Fitting a nanobody to a Methanoregula transcriptional regulator

A leucine sits on a helix of the target, a putative transcriptional regulator from Methanoregula, offering a hydrophobic foothold among several lysines and an aspartate. Our binder is a 122-residue nanobody modelled against this patch. Nothing here is measured: all structures and effects on binding are computed predictions.

Target sequence: MREEEIFGRMLQEERKAKNISQEKLAKLAGLDRTFISLIENGKRSPTFSTILKICSSLDIAPSELFSIYEKKDPDYRIRKGGKQ

Starting nanobody: QVQLVESGGGLVQAGASLRLSCAASGSTSGFGRAIVGWYRQAPGKQRELVAAILGYNDYTNYADSVKGRFTISRDRAKNMVYLQMNSLKPEDTAVYYCNFFLVLRRGSEESWGQGTQVTVSS

The predicted pose of the binder on its target:
Amino acid sequence: MREEEIFGRMLQEERKAKNISQEKLAKLAGLDRTFISLIENGKRSPTFSTILKICSSLDIAPSELFSIYEKKDPDYRIRKGGKQ
Amino acid sequence: QVQLVESGGGLVQAGASLRLSCAASGSTSGFGRAIVGWYRQAPGKQRELVAAILGYNDYTNYADSVKGRFTISRDRAKNMVYLQMNSLKPEDTAVYYCNFFLVLRRGSEESWGQGTQVTVSS
């Protein structure tokens, strides 16, 4: 829930900053507009394949998208072992 | 601004092939990373995506109705976009539009061609 809400809001902000409608994004990514709306509202978790298609449609590297996500979710931790 | 000119449309019989071309000119420095594609519009219907090549990684997407029959490609050196249309059906009758969509860090730029008519008779 919390992760989906953060991801969805982030995705919406990135899409709007690029002047891309939900319908345009869905068409480019090969998805339904309703599915984009569900993701953006935090009601659906996208698959990895879906995330890659969205990244290509927004002209953003997957690494950059997740860097933005990590800045918005301060509890997200992916590294193990030695901390810096 | 990018200018787009389509060509290759025409009247053909069902089962035939056509190849559409789209020439980009003007401010084409972003062509290599732009999302390029073909849309079509039949009378009384909404314009629909037929095929697109996404960004610099060249992922392709096709409408379900054309998968396996149509192939989109581009030539970055010549600023050309192509649509190979095989096994044409009367349902493919429409005006076909080339689209150029350049995503920026903030905003985007979109250009459309004037369209080329494709008519498929049974």

Numbering runs sequentially along each chain, not by an antibody scheme. That leucine is target Leu28, and the binder meets its surroundings with framework residues and all three variable loops, CDR1 to CDR3. Every change is in the binder, and each mutant is built from and compared with the best design so far.

1. Ile35Leu alters a CDR1 residue that rests on target Leu28 and Ser57. Computed binding is weaker, so the starting design stays. The mutant has no reliable pose to explain why, but leucine branches farther from the backbone than isoleucine and may fit these surroundings differently.

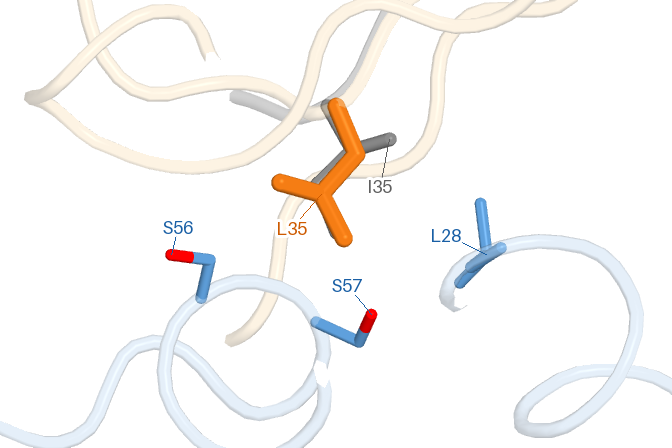
Ile35Leu beside target Leu28, Ser56 and Ser57, with the old side chain gray, the new one orange and target residues blue. Here and below, any dashes link polar atoms that lie close in one sampled model; the discussion ignores those that don't recur across predictions.

2. Val103His, Leu104Asp and Arg106Trp alter CDR3, where Val103 lies against target Lys18, Ile20 and Asp59, the Leu104 backbone hydrogen-bonds to target Lys18, and Arg106 grazes target Ala17. Predicted binding decreases, and the changes are dropped. The pose is uncertain; polar histidine may suit valine's niche poorly, though any of the three could be responsible.

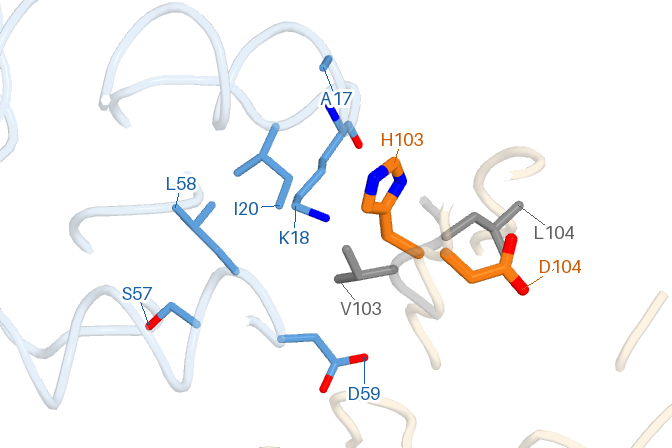
Val103His and Leu104Asp overlaid on the earlier pose, near target Lys18, Ile20 and Asp59.

3. Leu54Met and Asn61Gln alter CDR2, where Leu54 contacts target Leu28 and Ser56, and Asn61 skims target Lys27 through Gly30. The predicted outcome is an improvement, and both are carried forward. The new residues keep the same partners, while binder Tyr59 leaves target Leu52. Longer, flexible side chains may settle more easily, but the contacts do not explain the gain.

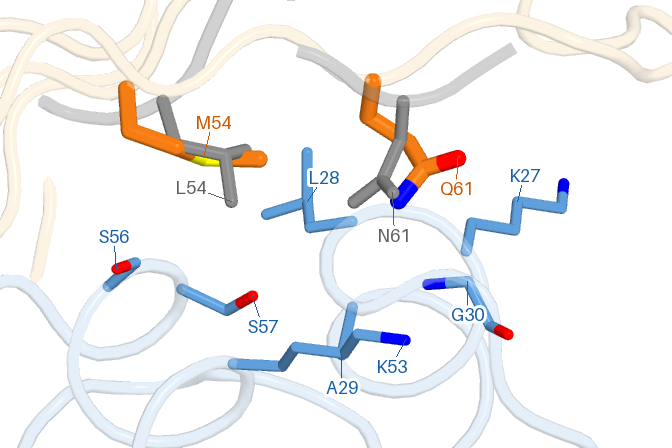
Leu54Met and Asn61Gln with target Lys27 through Gly30 and Ser56.

4. Arg33Ile and Ser108Leu replace an arginine now only brushing target Asp59 and a serine hydrogen-bonded to the backbone of target Lys18. The pair is expected to make the nanobody bind far worse and is discarded. No dependable pose emerges, plausibly because hydrocarbon side chains can neither complement a charge nor form a hydrogen bond.

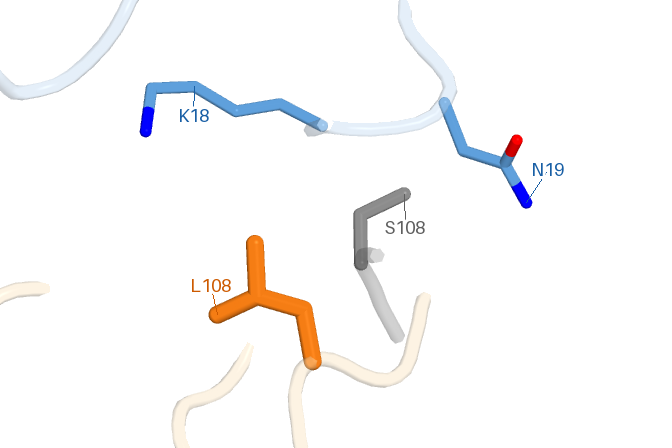
Ser108Leu overlaid on the earlier pose, beside target Lys18 and Asn19.

5. Ile35Leu is tried with Met54 and Gln61 present, the isoleucine still resting on target Leu28 and Ser57. Computed binding is much weaker, and Ile35 stays. The mutant cannot be placed reliably, suggesting that these CDR2 changes do not help accommodate leucine.

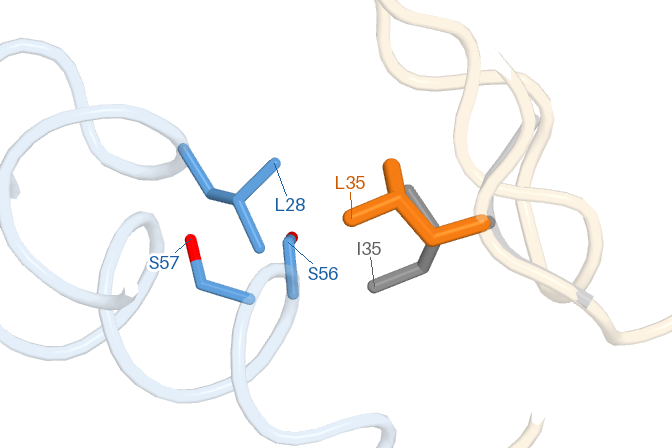
Ile35Leu overlaid on the earlier pose, beside target Leu28, Ser56 and Ser57.

6. Gly107Asp adds a side chain where CDR3 makes a backbone-to-backbone hydrogen bond with target Ala17. Predicted binding is about the same, so Gly107 stays. Aspartate keeps that bond and adds one to target Asn19, while binder Gln61, Phe101 and Ser108 gain contacts. The cost of stripping water from a carboxylate may offset these additions.

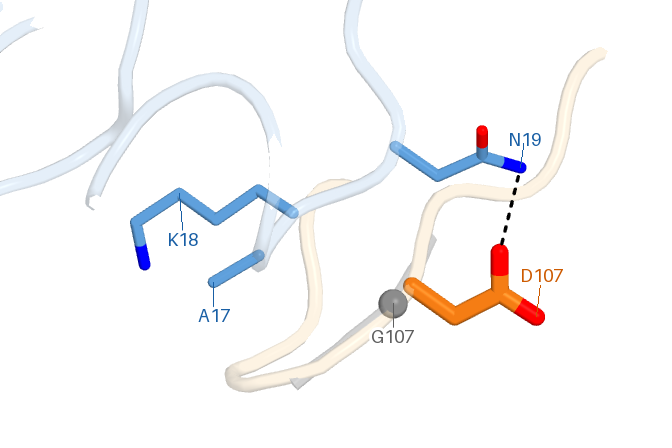
Gly107Asp with target Ala17, Lys18 and Asn19.

7. Phe101Tyr and Glu110Trp change a ring lying on target Ile20 and Lys24 and a glutamate salt-bridged to that same lysine. The predicted outcome is a steep decline, and neither is kept. The pose is unresolved. Losing the lysine's charged partner is a likely cause, although tyrosine's hydroxyl could also contribute.

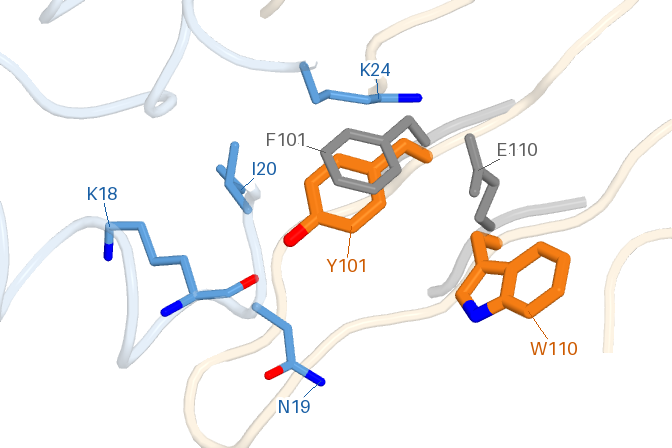
Phe101Tyr and Glu110Trp overlaid on the earlier pose, near target Ile20 and Lys24.

8. Arg33Tyr, Tyr59Phe and Glu110Val come together. Arg33 lightly touches target Asp59, Tyr59 skims target Lys53 and Ser56, and Glu110 pairs with target Lys24. The mutant is expected to bind far worse and is set aside. It finds no convincing pose, perhaps because charges that complement the target are removed on both sides of the patch.

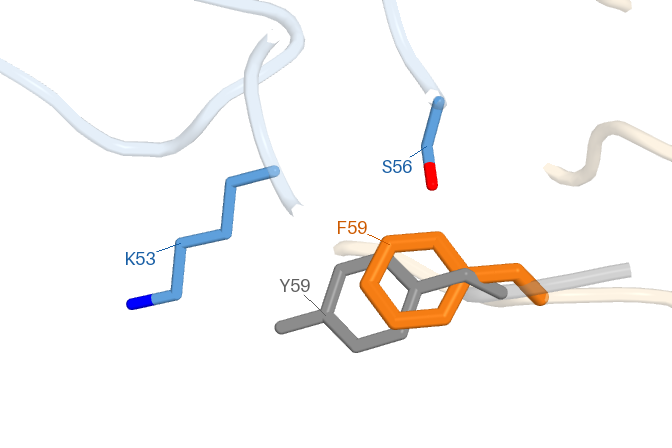
Tyr59Phe overlaid on the earlier pose, beside target Lys53 and Ser56.

9. Leu104Phe enlarges a CDR3 residue that now just reaches target Lys18. Computed binding is tighter, making this the best design so far. Phenylalanine itself hardly meets the target, but binder Phe101 gains packing with target Leu28, Arg105 a salt bridge with target Glu64, and Ser108 a hydrogen bond to the backbone of target Asn19. The ring probably acts indirectly, by adjusting the loop.

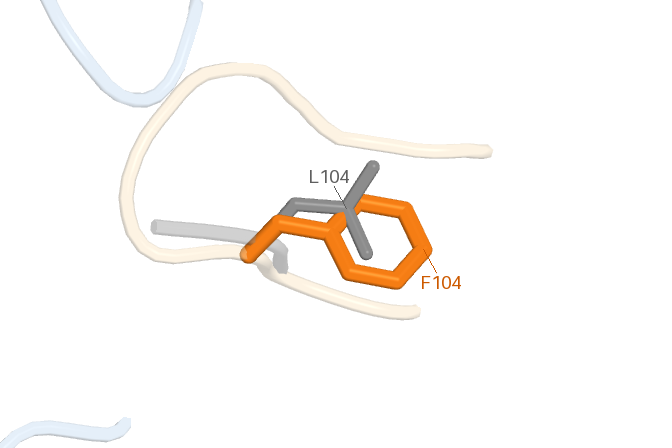
Leu104Phe, with no target residue close enough to be drawn.

10. Tyr59Asn and Ser108Glu replace a tyrosine grazing target Lys53 and a serine hydrogen-bonded to the backbone of target Lys18 and Asn19. Predicted binding decreases sharply, and both are dropped. There is no trustworthy pose, but glutamate is longer than serine and cannot donate a side-chain hydrogen bond, which may matter against a backbone.

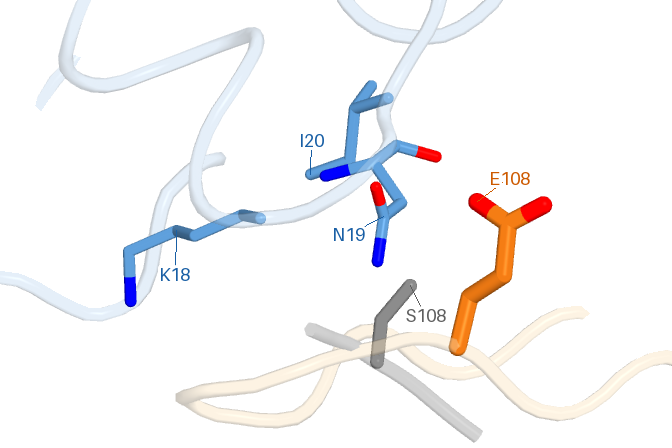
Ser108Glu with target Lys18, Asn19 and Ile20.

11. Ile35Leu is tested with Phe104 present, again at the contact with target Leu28 and Ser57. The predicted outcome is a large decline, so Ile35 stays. The pose is again uncertain; in this setting, matching size and hydrophobicity apparently cannot substitute for matching shape.

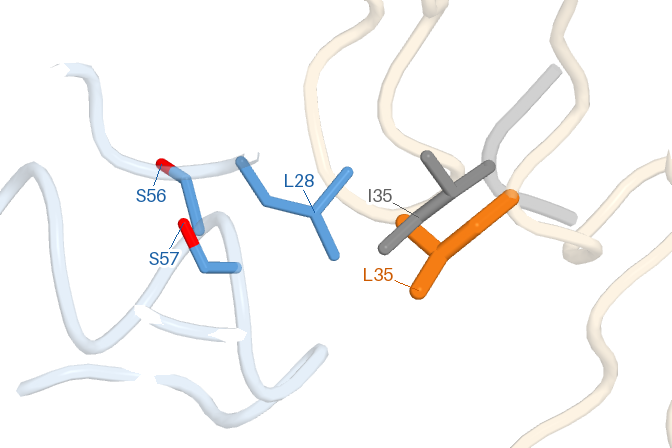
Ile35Leu with target Leu28, Ser56 and Ser57.

12. Ala52Leu, Gln61Val and Gly107Asp alter residues that respectively brush target Leu28, lie against target Gly30 and bond to the backbone of target Ala17. Together they are expected to make the nanobody bind far worse, and none is kept. No reliable pose results. Since Gly107Asp alone is roughly neutral in an earlier design, suspicion falls on bulk at 52 or branching at 61.

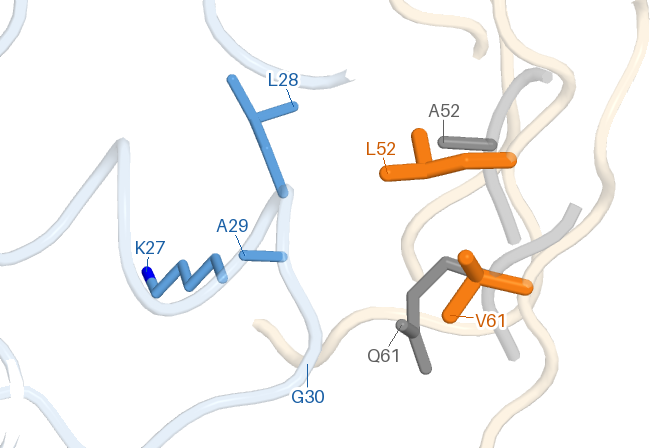
Gln61Val and Ala52Leu with target Lys27 through Gly30.

13. Asn57Arg, Tyr59Ile and Phe101Leu are combined. Asn57 hydrogen-bonds to target Ser56, Tyr59 grazes target Lys53, and Phe101 covers target Ile20, Lys24 and Leu28. Computed binding is tighter, and all three are carried forward. Ile59 now rests on target Ser56, Arg57 has no stable partner, and Leu101 only skims target Lys24 and Leu28. Binder Met54 loses its packing on target Leu28, and binder Tyr56 leaves target Asp59 and Ala61. Ile59 may help, but these mostly thinner contacts do not explain the gain.

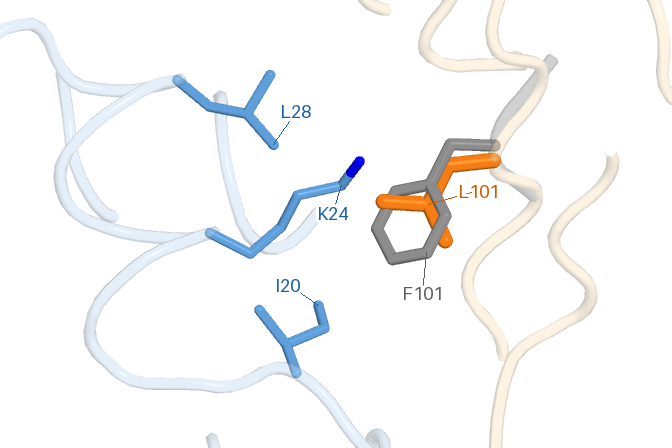
Phe101Leu with target Ile20, Lys24 and Leu28.

14. Arg33Gly, Ile35Arg and Ser108Thr alter, in turn, a salt bridge with target Asp59, packing against target Leu28 and Ser57, and a hydrogen bond to the backbone of target Lys18. Predicted binding decreases greatly, and the mutant is discarded. Without a clear pose, the lost ion pair and a charge placed against hydrophobic target Leu28 are both plausible causes.

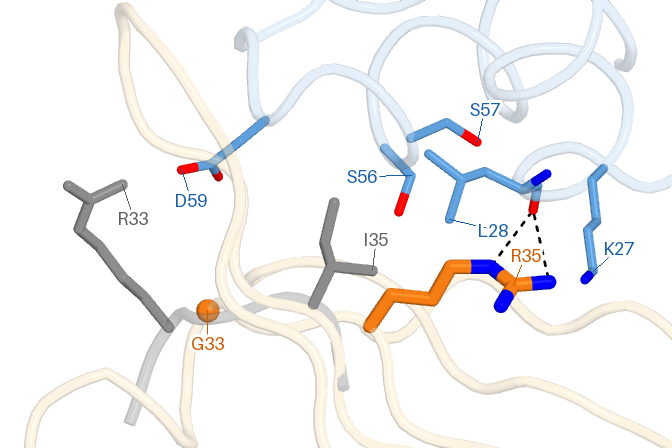
Ile35Arg and Arg33Gly near target Leu28, Ser57 and Asp59.

15. Ile35Leu, Tyr56Ile and Val103Ile come together. Ile35 contacts target Leu28 and Ser57, Tyr56 has no lasting target contact, and Val103 lies against target Lys18, Ile20 and Asp59. The predicted outcome is an improvement, and all three are kept. Leu35 now meets target Ser57 and Asp59, while Ile103 adds target Leu58 to valine's partners. Binder Met54 regains target Leu28 and Leu101 reaches target Ile20, though Arg105 loses a backbone bond to target Lys18. Leucine at 35 fares poorly alone, so its fit probably depends on the changes made here or in mutant 13.

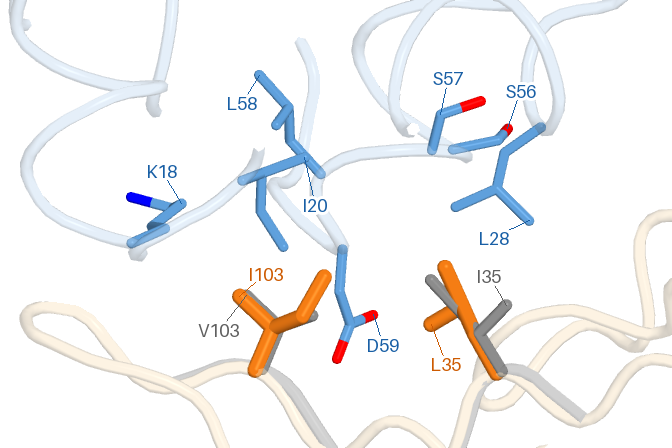
Val103Ile and Ile35Leu near target Ile20, Leu28, Ser57, Leu58 and Asp59.

16. Ile103Tyr replaces the side chain nestled among target Lys18, Ile20, Leu58 and Asp59. It is expected to make the nanobody bind far worse, so Ile103 stays. The mutant has no settled pose; a long, rigid ring with a polar tip probably overfills this niche.

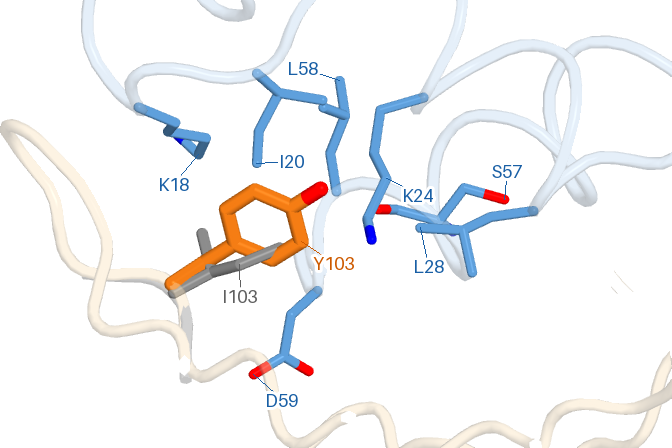
Ile103Tyr overlaid on the earlier pose, among target Lys18, Ile20, Leu58 and Asp59.

17. Leu35Ile and Gln61Asn restore starting residues, alongside Ile103Pro. Leu35 touches target Ser57 and Asp59, Gln61 hydrogen-bonds to the backbone of target Ala29, and Ile103 occupies the niche by target Ile20. Computed binding is much weaker, and none is retained. The pose is unresolved. Proline may distort CDR3, but its effect cannot be separated from the reversions.

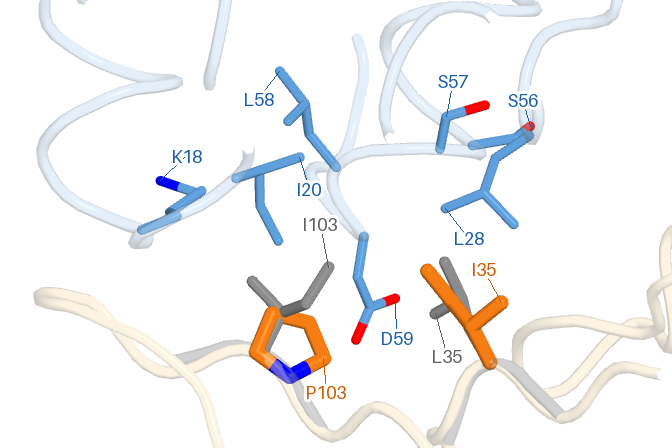
Ile103Pro and Leu35Ile overlaid on the earlier pose, near target Ile20, Leu28, Ser57 and Asp59.

18. Gly55Tyr, Ile103Leu and Ser108His alter a glycine grazing target Asp59, the isoleucine against target Ile20 and Leu58, and the serine bonded to target Lys18. Predicted binding decreases steeply, and all are dropped. No dependable pose is found; rings may crowd positions 55 and 108, or leucine may branch awkwardly at 103.

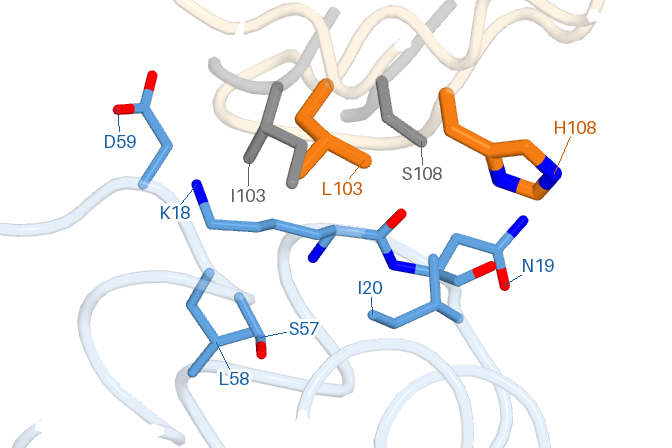
Ile103Leu and Ser108His near target Lys18, Asn19, Ile20 and Leu58.

19. Gly55Arg and Gly107Asp replace glycines that respectively brush target Asp59 and bond to the backbone of target Ala17. The predicted outcome is a large decline, and both glycines stay. Arg55 forms a salt bridge with target Asp59 and Asp107 keeps the backbone bond, but binder Leu35, Ile59 and Leu101 lose their packing on target Asp59, Ser56 and Ile20, respectively. The new ion pair seemingly cannot repay that loss.

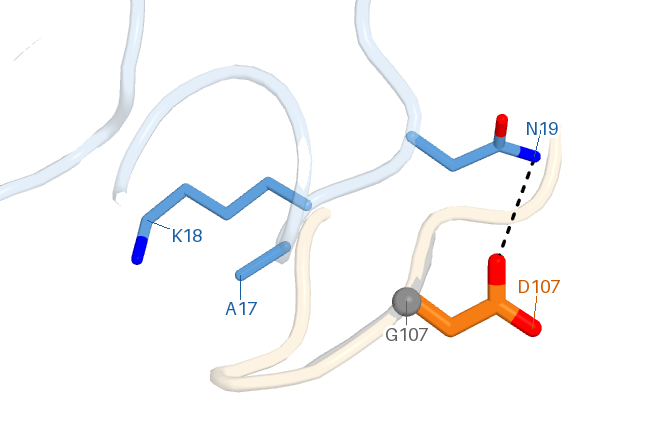
Gly107Asp with target Ala17, Lys18 and Asn19.

The best design overall is mutant 15, which has a confidently modelled interface and is predicted to bind far better than the start. It carries Ile35Leu, Leu54Met, Tyr56Ile, Asn57Arg, Tyr59Ile, Asn61Gln, Phe101Leu, Val103Ile and Leu104Phe.

Final nanobody: QVQLVESGGGLVQAGASLRLSCAASGSTSGFGRALVGWYRQAPGKQRELVAAIMGIRDITQYADSVKGRFTISRDRAKNMVYLQMNSLKPEDTAVYYCNFLLIFRRGSEESWGQGTQVTVSS

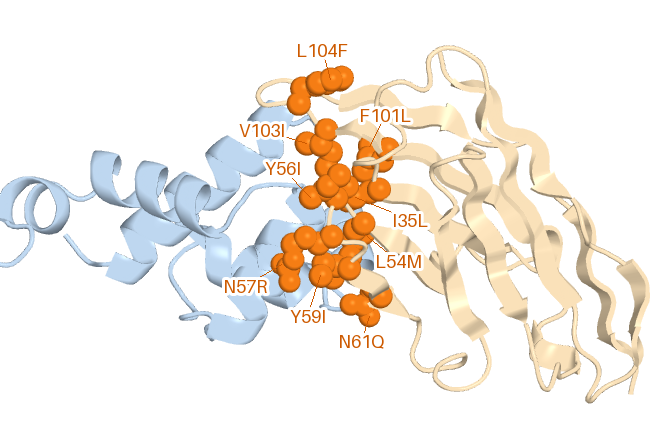
The final complex, with the target pale blue, the binder pale orange and side chains that differ from the start as orange spheres.

For this target, the predictions favor a core of medium-sized, nonaromatic hydrophobic side chains. Binder Ile103 fits among target Lys18, Ile20, Leu58 and Asp59, with Leu101 on target Ile20, Met54 on target Leu28 and Ile59 on target Ser56. Binder position 35 takes isoleucine or leucine depending on the other residues present, and phenylalanine is favored at 104 despite little direct contact.

Around that core, they favor polar partners: binder Arg33 for target Asp59, binder Glu110, Tyr39 and Asn99 for target Lys24, and binder Gln61, Gly107 and Ser108 for the target's backbone. Framework Arg47 and Leu49 hold target Lys27. Every mutant that replaces binder Arg33, Gly55, Ser108 or Glu110 is predicted to bind much worse, although none of these is changed alone. The predictions also argue against tyrosine at 103, against assuming that isomers are interchangeable, and against adding polar contacts at the expense of packing.